The binder in this study covers a mostly helical surface of a DUF86 domain-containing protein from Chromobacterium, where aromatic and aliphatic side chains lie among charged and polar ones. The starting design is a 93-residue minibinder with two helices joined by an aspartate-rich loop. All structures and outcomes here are a model's predictions, plausible but untested by experiment.

Target sequence: MPTPAERCQHMLDALQSVLQYTQGANLASYLANGMLQDSCCYQFVILGEAAKDLARLAAPQISQYAPGLVQQLSHANKLRCKLVHDYHQLDQRMIWNTIRGDAPALLQDLAQLRPYL

Starting binder: NEELEAEYAYYKKLFEAFQKDFEKTQKEYAELLASGDDDDDDDDDDDDDDDDDFDDDDDDRASSLKGLLKVMTIMYPQMSRRLQEVKEALAKQ

Each step mutates the binder and is compared with the running best, initially the starting design, for which the model finds no reliable placement on the target.

## Step 1: Charges on the second helix

Problem: What do p.Asp59Asn, p.Arg61Glu and p.Gly67Asn do together?

Solution: Predicted binding hardly changes. Removing one charge, reversing another and replacing a glycine leave the binder without a settled position, so the starting design stays.

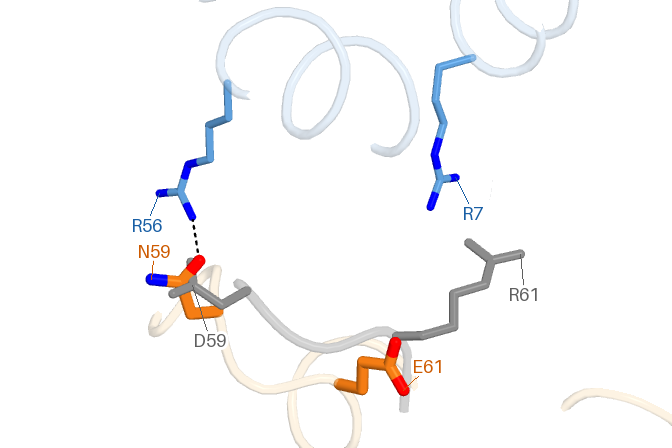
Close-up of p.Asp59Asn and p.Arg61Glu with target Arg7 and Arg56, showing old side chains in gray, new ones in orange and target residues in blue. Only one of the repeated predictions is pictured each time, with dashes for its possible hydrogen bonds; the discussion ignores those that don't recur across predictions.

## Step 2: Two serines and a proline

Problem: How does the binder fare with p.Tyr11Ser in the first helix, p.Phe54Ser in the loop and p.Met79Pro in the second helix?

Solution: It is less likely to bind, by the model. Neither version docks reliably, so contacts offer no explanation. Losing large side chains or putting proline in a helix could each do harm.

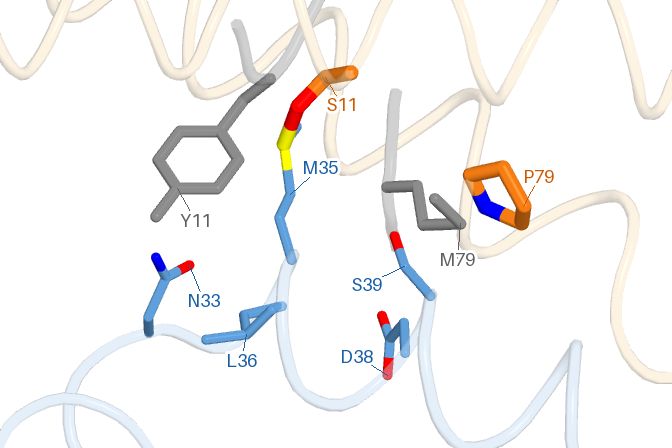
Close-up of p.Tyr11Ser and p.Met79Pro with target Asn33, Met35, Asp38 and Ser39.

## Step 3: A ring at position 58

Problem: What follows from p.Asp58Tyr, early in the second helix?

Solution: The computed effect is neutral. Trading an acid for an aromatic ring leaves the placement uncertain, and the mutation is dropped.

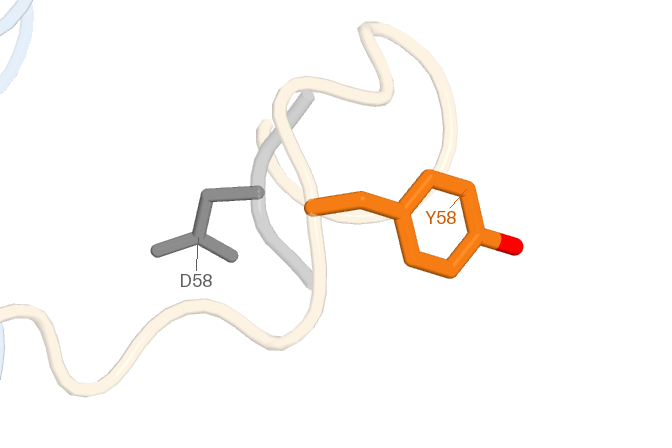
Close-up of p.Asp58Tyr, with the old binder laid onto the new pose and no target residue near enough to draw.

## Step 4: Serine at position 14

Problem: Does p.Leu14Ser, in the first helix, make a difference?

Solution: Predicted affinity stays about level. With no established interface to disturb, this says little about the leucine, which remains.

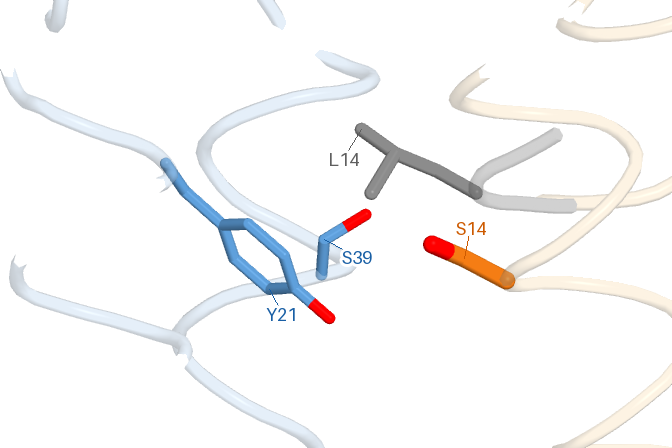
Close-up of p.Leu14Ser with target Tyr21 and Ser39.

## Step 5: An arginine and two leucines

Problem: What happens with p.Tyr10Arg and p.Asp21Leu in the first helix and p.Asp56Leu in the second?

Solution: The modelled interface improves, and all three mutations enter the new running best. The binder now takes a definite position, with its Arg10 against target Tyr21 and its Leu21 against target Ile46. Binder Leu56 makes no consistent contact.

Arginine can lie along an aromatic ring, and leucine suits a greasy neighbor better than aspartate does. Both are plausible contributors, but no mutation can be credited alone.

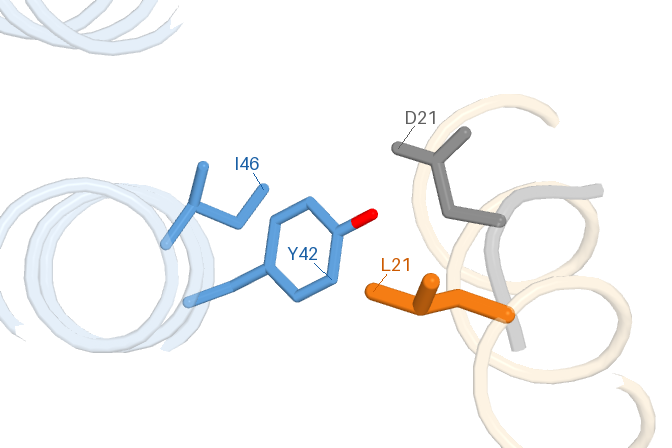
Close-up of p.Asp21Leu with target Tyr42 and Ile46.

## Step 6: A hydroxyl at position 18

Problem: How does the first helix respond to p.Phe18Tyr?

Solution: The prediction is essentially unchanged. Either ring rests against target Tyr42, suggesting that the hydroxyl matters little. Binder Ser64 gains a hydrogen bond to target Glu49, without overall benefit, and Phe18 stays.

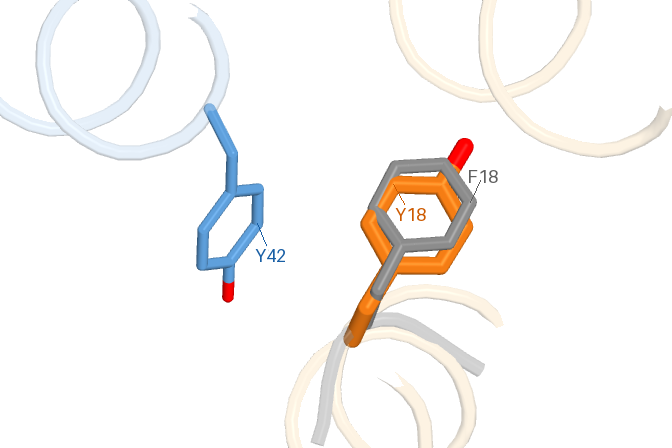
Close-up of p.Phe18Tyr with target Tyr42.

## Step 7: Isoleucine at position 11

Problem: What is the effect of p.Tyr11Ile in the first helix?

Solution: Predicted affinity decreases sharply. Binder Tyr11 lies against target Met35 and Asp38 and hydrogen-bonds to that aspartate, whereas the variant has no dependable placement. Isoleucine is hydrophobic too, but probably lacks the reach and polar tip this mixed patch calls for.

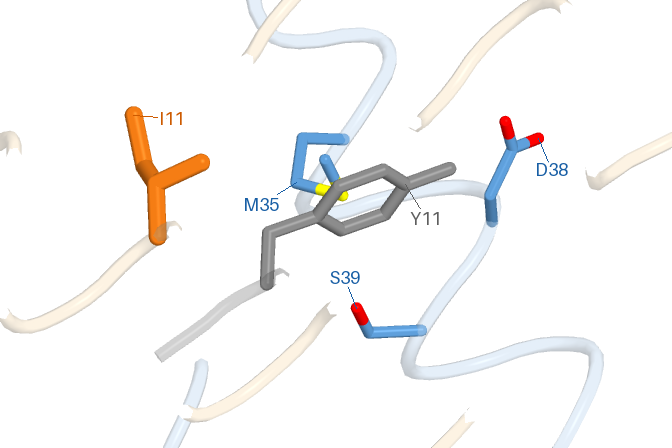
Close-up of p.Tyr11Ile with target Met35, Asp38 and Ser39.

## Step 8: Positions 14, 67 and 86

Problem: What comes of p.Leu14His in the first helix, with p.Gly67Lys and p.Val86Met in the second?

Solution: The combination is computed to be highly unfavorable, and docking becomes uncertain. In the running best, Leu14 meets target Ser39 and Tyr42, Gly67 grazes target Val84, and Val86 contacts target Met35. A more polar residue at 14 or extra length at the other sites might disrupt the fit, but their effects cannot be separated.

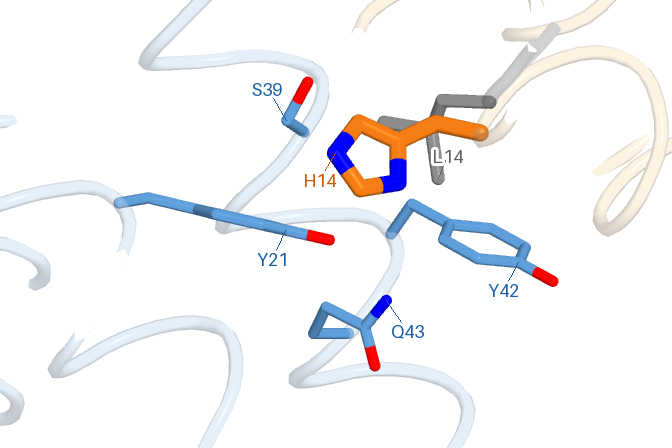
Close-up of p.Leu14His with target Tyr21, Ser39, Tyr42 and Gln43.

## Step 9: An amide at position 18

Problem: How does p.Phe18Asn in the first helix compare with the running best?

Solution: It is predicted to impair binding. The ring that lies on target Tyr42 is gone, and the binder no longer settles. Since tyrosine is tolerated here and small, polar asparagine is not, the position appears to need a broad surface for packing.

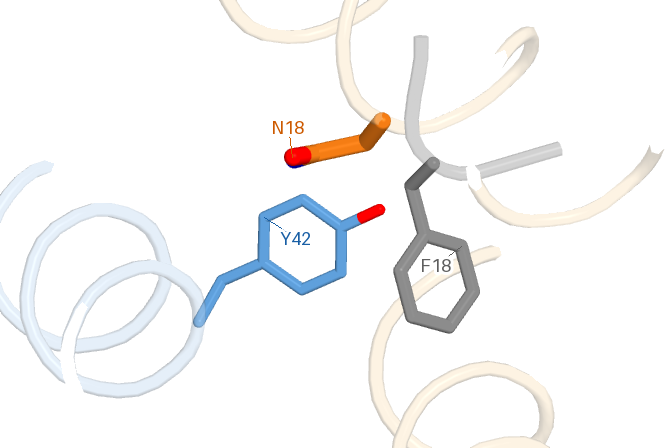
Close-up of p.Phe18Asn with target Tyr42.

## Step 10: Positions 10, 11 and 56

Problem: What if p.Arg10Tyr and p.Tyr11Ile in the first helix accompany p.Leu56Gln in the second?

Solution: The modelled interface deteriorates badly, leaving no clear placement. Binder Arg10 had contacted target Tyr21, and Tyr11 target Met35 and Asp38, while Leu56 had no regular partner. Because p.Tyr11Ile is very damaging alone, this step says little about the other two.

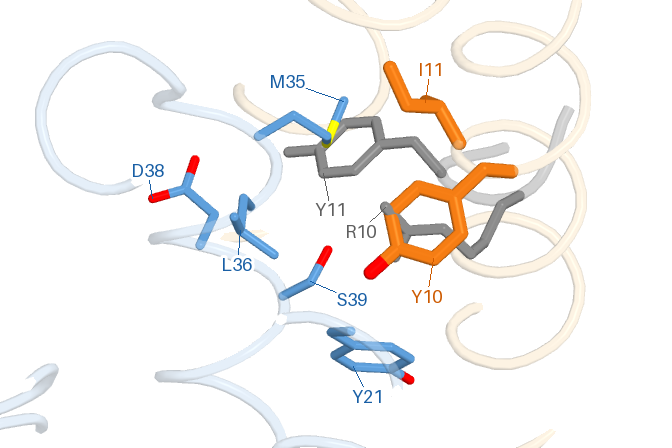
Close-up of p.Tyr11Ile and p.Arg10Tyr with target Tyr21, Met35, Asp38 and Ser39.

## Step 11: Methionine in the loop

Problem: What does p.Phe54Met do?

Solution: By the model, binding is about as likely as before. Binder Phe54 touches target His85, while methionine finds no lasting partner, and binder Asp58 gains a salt bridge to target Lys52. The ring contact may be minor, or the new charge pair may compensate. The running best stands.

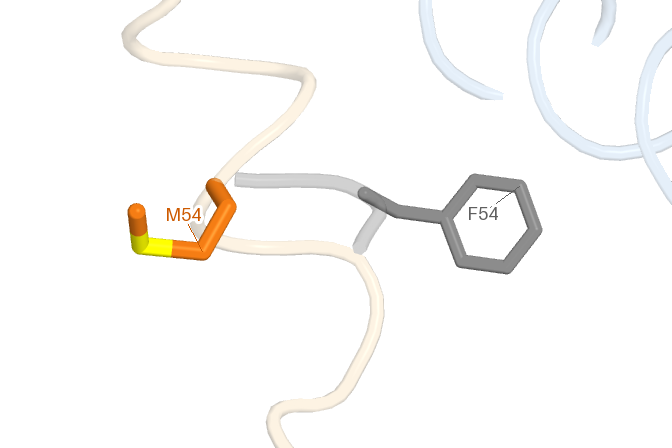
Close-up of p.Phe54Met, with the old binder laid onto the new pose and no target residue near enough to draw.

## Step 12: Arginine at position 75

Problem: How does the second helix take p.Met75Arg?

Solution: Predicted affinity decreases. Binder Met75 nestles among target Cys41, Tyr42 and Tyr87, and with arginine the model cannot place the binder securely. Both side chains are long and flexible, but a charged tip is probably costly in this largely nonpolar setting.

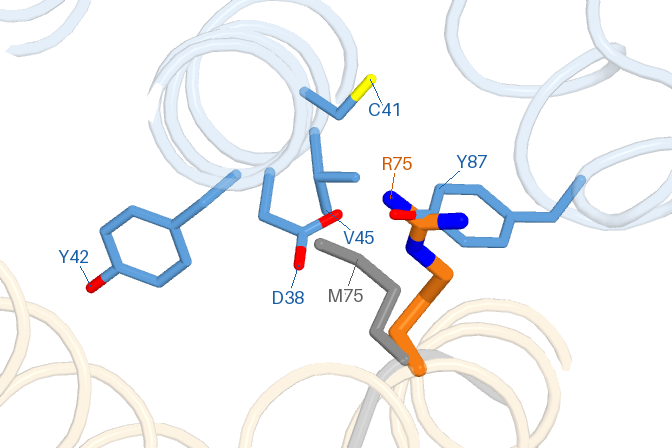
Close-up of p.Met75Arg, with the variant laid onto the earlier design's pose, beside target Asp38, Cys41, Tyr42, Val45 and Tyr87.

## Step 13: Position 21 and the loop

Problem: What results from p.Leu21Ala in the first helix, plus p.Asp49Glu and p.Asp51Tyr in the loop?

Solution: The set is computed to be roughly neutral and is not kept. Binder Leu21's packing against target Ile46 gives way to alanine's faint contact with target Tyr42. Neither acid at binder position 49 engages the target consistently, Tyr51 only brushes target Cys81, and binder Val71 loses target Leu83. Leucine thus seems dispensable at 21, at least in this combination.

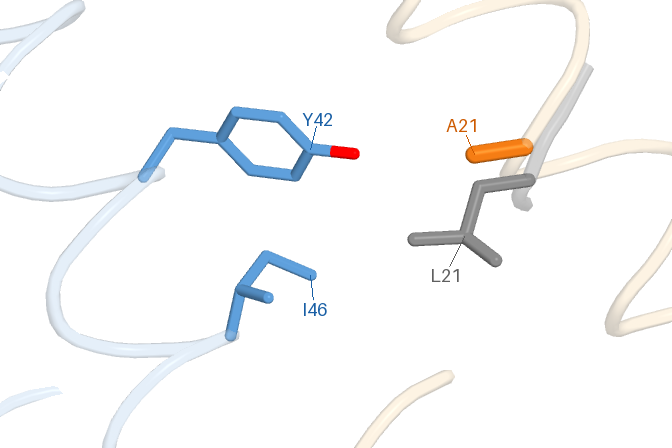
Close-up of p.Leu21Ala with target Tyr42 and Ile46.

## Step 14: Exchanging hydrophobic residues

Problem: What happens with p.Leu21Val in the first helix, and p.Leu68Ile and p.Met79Leu in the second?

Solution: The design is far less likely to bind, by the model, and loses its defined position. Beforehand, binder Leu21 contacts target Ile46, Leu68 skims target Val45, and Met79 lies against target Asp38. Valine and isoleucine branch near the backbone and suit helices less than leucine, while leucine lacks methionine's reach. Any of these could contribute, though smaller size at 21 is an unlikely cause, given the result with alanine.

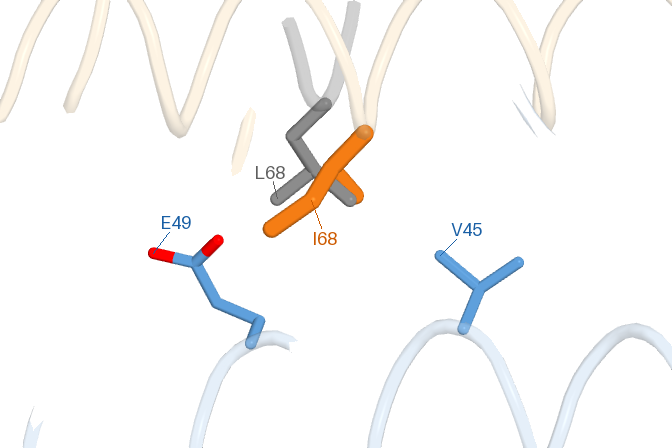
Close-up of p.Leu68Ile with target Val45 and Glu49.

## Step 15: Positions 68, 74 and 82

Problem: How do p.Leu68Trp, p.Ile74Tyr and p.Arg82Met, all in the second helix, fare?

Solution: They are predicted to impair binding severely, and no reliable arrangement remains. In the running best, Leu68 lightly touches target Val45, and Ile74 meets target Tyr87 and His88. Binder Arg82 lies against target Gly34 and Asp38, forming a salt bridge with the latter. The bulky new rings may crowd the interface, but no single mutation can be blamed.

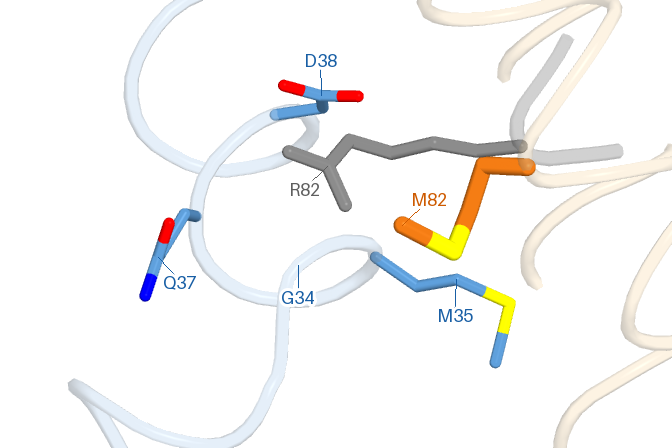
Close-up of p.Arg82Met, with the variant laid onto the earlier design's pose, beside target Gly34, Met35, Gln37 and Asp38.

## Step 16: Valine at position 75

Problem: What is the effect of p.Met75Val in the second helix?

Solution: The modelled interface deteriorates, and the placement becomes uncertain. Valine is nonpolar but probably too short to span target Cys41, Tyr42 and Tyr87 as methionine does. Taken with the arginine result, this suggests a need for both length and hydrophobicity.

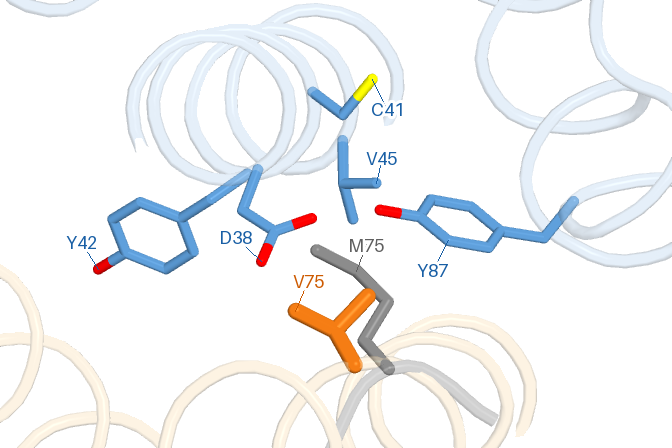
Close-up of p.Met75Val with target Asp38, Cys41, Tyr42, Val45 and Tyr87.

## Step 17: Tyrosine at position 82

Problem: What follows from p.Arg82Tyr in the second helix?

Solution: Predicted affinity increases greatly, making this the new running best. Arginine's salt bridge to target Asp38 disappears, and tyrosine lies against target Gly34 and Met35. Glycine leaves the helix surface exposed, so a flat ring can plausibly sit close there while also covering the methionine.

The whole binder shifts. Its Tyr11 now touches and hydrogen-bonds to target Asn33, and its Leu14 gains target Tyr21. Binder Glu7 loses its hydrogen bond to target Asn33 and its contact with target Met35, and Arg10 stops packing against target Tyr21. The benefit may come from this rearrangement as well as from the ring itself.

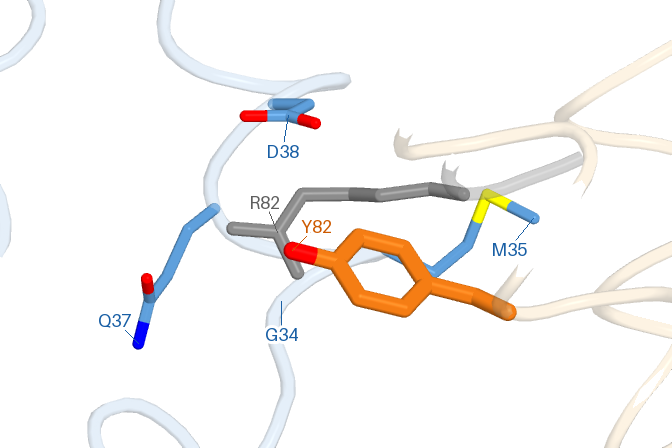
Close-up of p.Arg82Tyr with target Gly34, Met35, Gln37 and Asp38.

## Step 18: Tyrosine at position 65

Problem: What does p.Leu65Tyr do in the second helix?

Solution: It is computed to be strongly unfavorable, and the binder no longer docks reliably. Binder Leu65 has no persistent target contact, so the interface does not explain this. Tyrosine might disturb the binder's own packing.

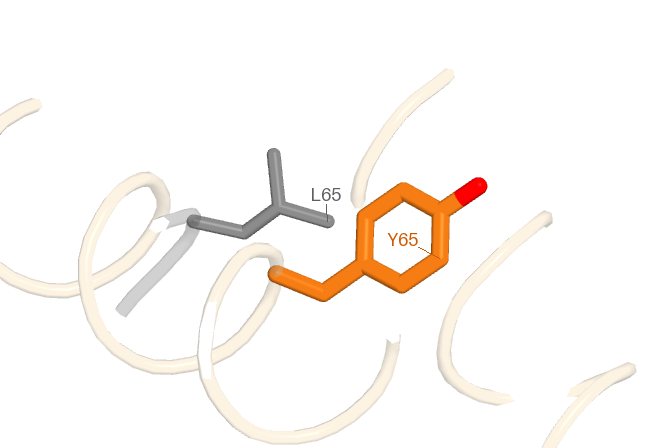
Close-up of p.Leu65Tyr, with the variant laid onto the earlier design's pose and no target residue near enough to draw.

## Step 19: Asparagine at position 17

Problem: Does p.Ala17Asn in the first helix alter the picture?

Solution: Predicted binding is much the same. Alanine grazes target Tyr42, and asparagine makes similarly faint contact with target Tyr21 and Tyr42, while binder Ile74 picks up target His88. Position 17 seems peripheral, and alanine stays.

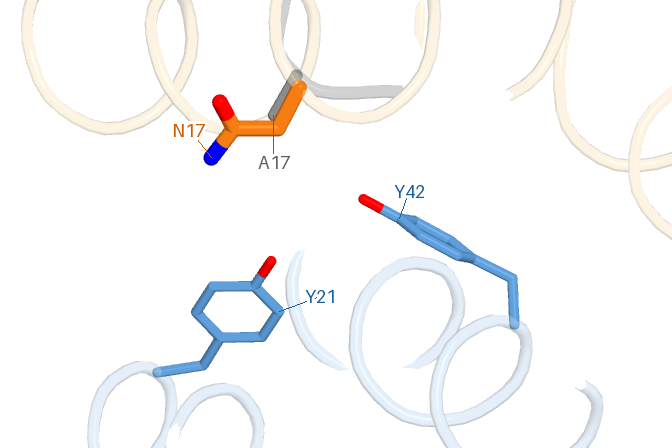
Close-up of p.Ala17Asn with target Tyr21 and Tyr42.

## The resulting design

The overall best comes from step 17 and carries p.Tyr10Arg, p.Asp21Leu, p.Asp56Leu and p.Arg82Tyr. By the model, it is far more likely to bind than the starting design, and its interface is well defined.

Final binder: NEELEAEYARYKKLFEAFQKLFEKTQKEYAELLASGDDDDDDDDDDDDDDDDDFDLDDDDRASSLKGLLKVMTIMYPQMSRYLQEVKEALAKQ

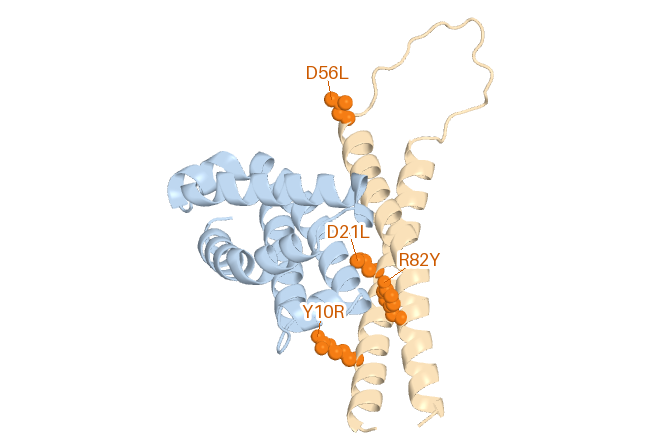
The whole final complex, with the target in pale blue, the binder in pale orange and side chains that differ from the start as orange spheres.

## What this target wants

The predictions favor two helices presenting aromatic and hydrophobic side chains to the target surface from Gly34 to Ile46. Single mutations give the clearest guidance. Binder position 82 favors tyrosine over arginine, lying on target Gly34 and Met35. Position 11 favors tyrosine, which packs against target Met35 and hydrogen-bonds to target Asn33. Position 18 accepts phenylalanine or tyrosine against target Tyr42. Position 75 favors long, uncharged methionine among target Asp38, Cys41, Tyr42 and Tyr87.

The supporting contacts are less directly tested. Binder Leu14 covers target Tyr21 and Met35, Leu21 meets target Tyr42 and Ile46, Leu68 meets target Val45 and Ile46, Val71 touches target Val84, and Met79 rests on target Met35 and Asp38. Hydrogen bonds link binder Ser64 to target Glu49, Gln78 to target Asp38, and Arg10 and Lys70 to the backbone of target Tyr21 and Val84, respectively. Binder Arg61 sits near target Arg7, a possible repulsion.

The predictions argue against isoleucine at binder position 11, asparagine at 18, arginine or valine at 75, and tyrosine at 65, even though Leu65 makes no lasting contact with the target. They favor well-matched packing on this surface, even at the cost of the salt bridge to target Asp38.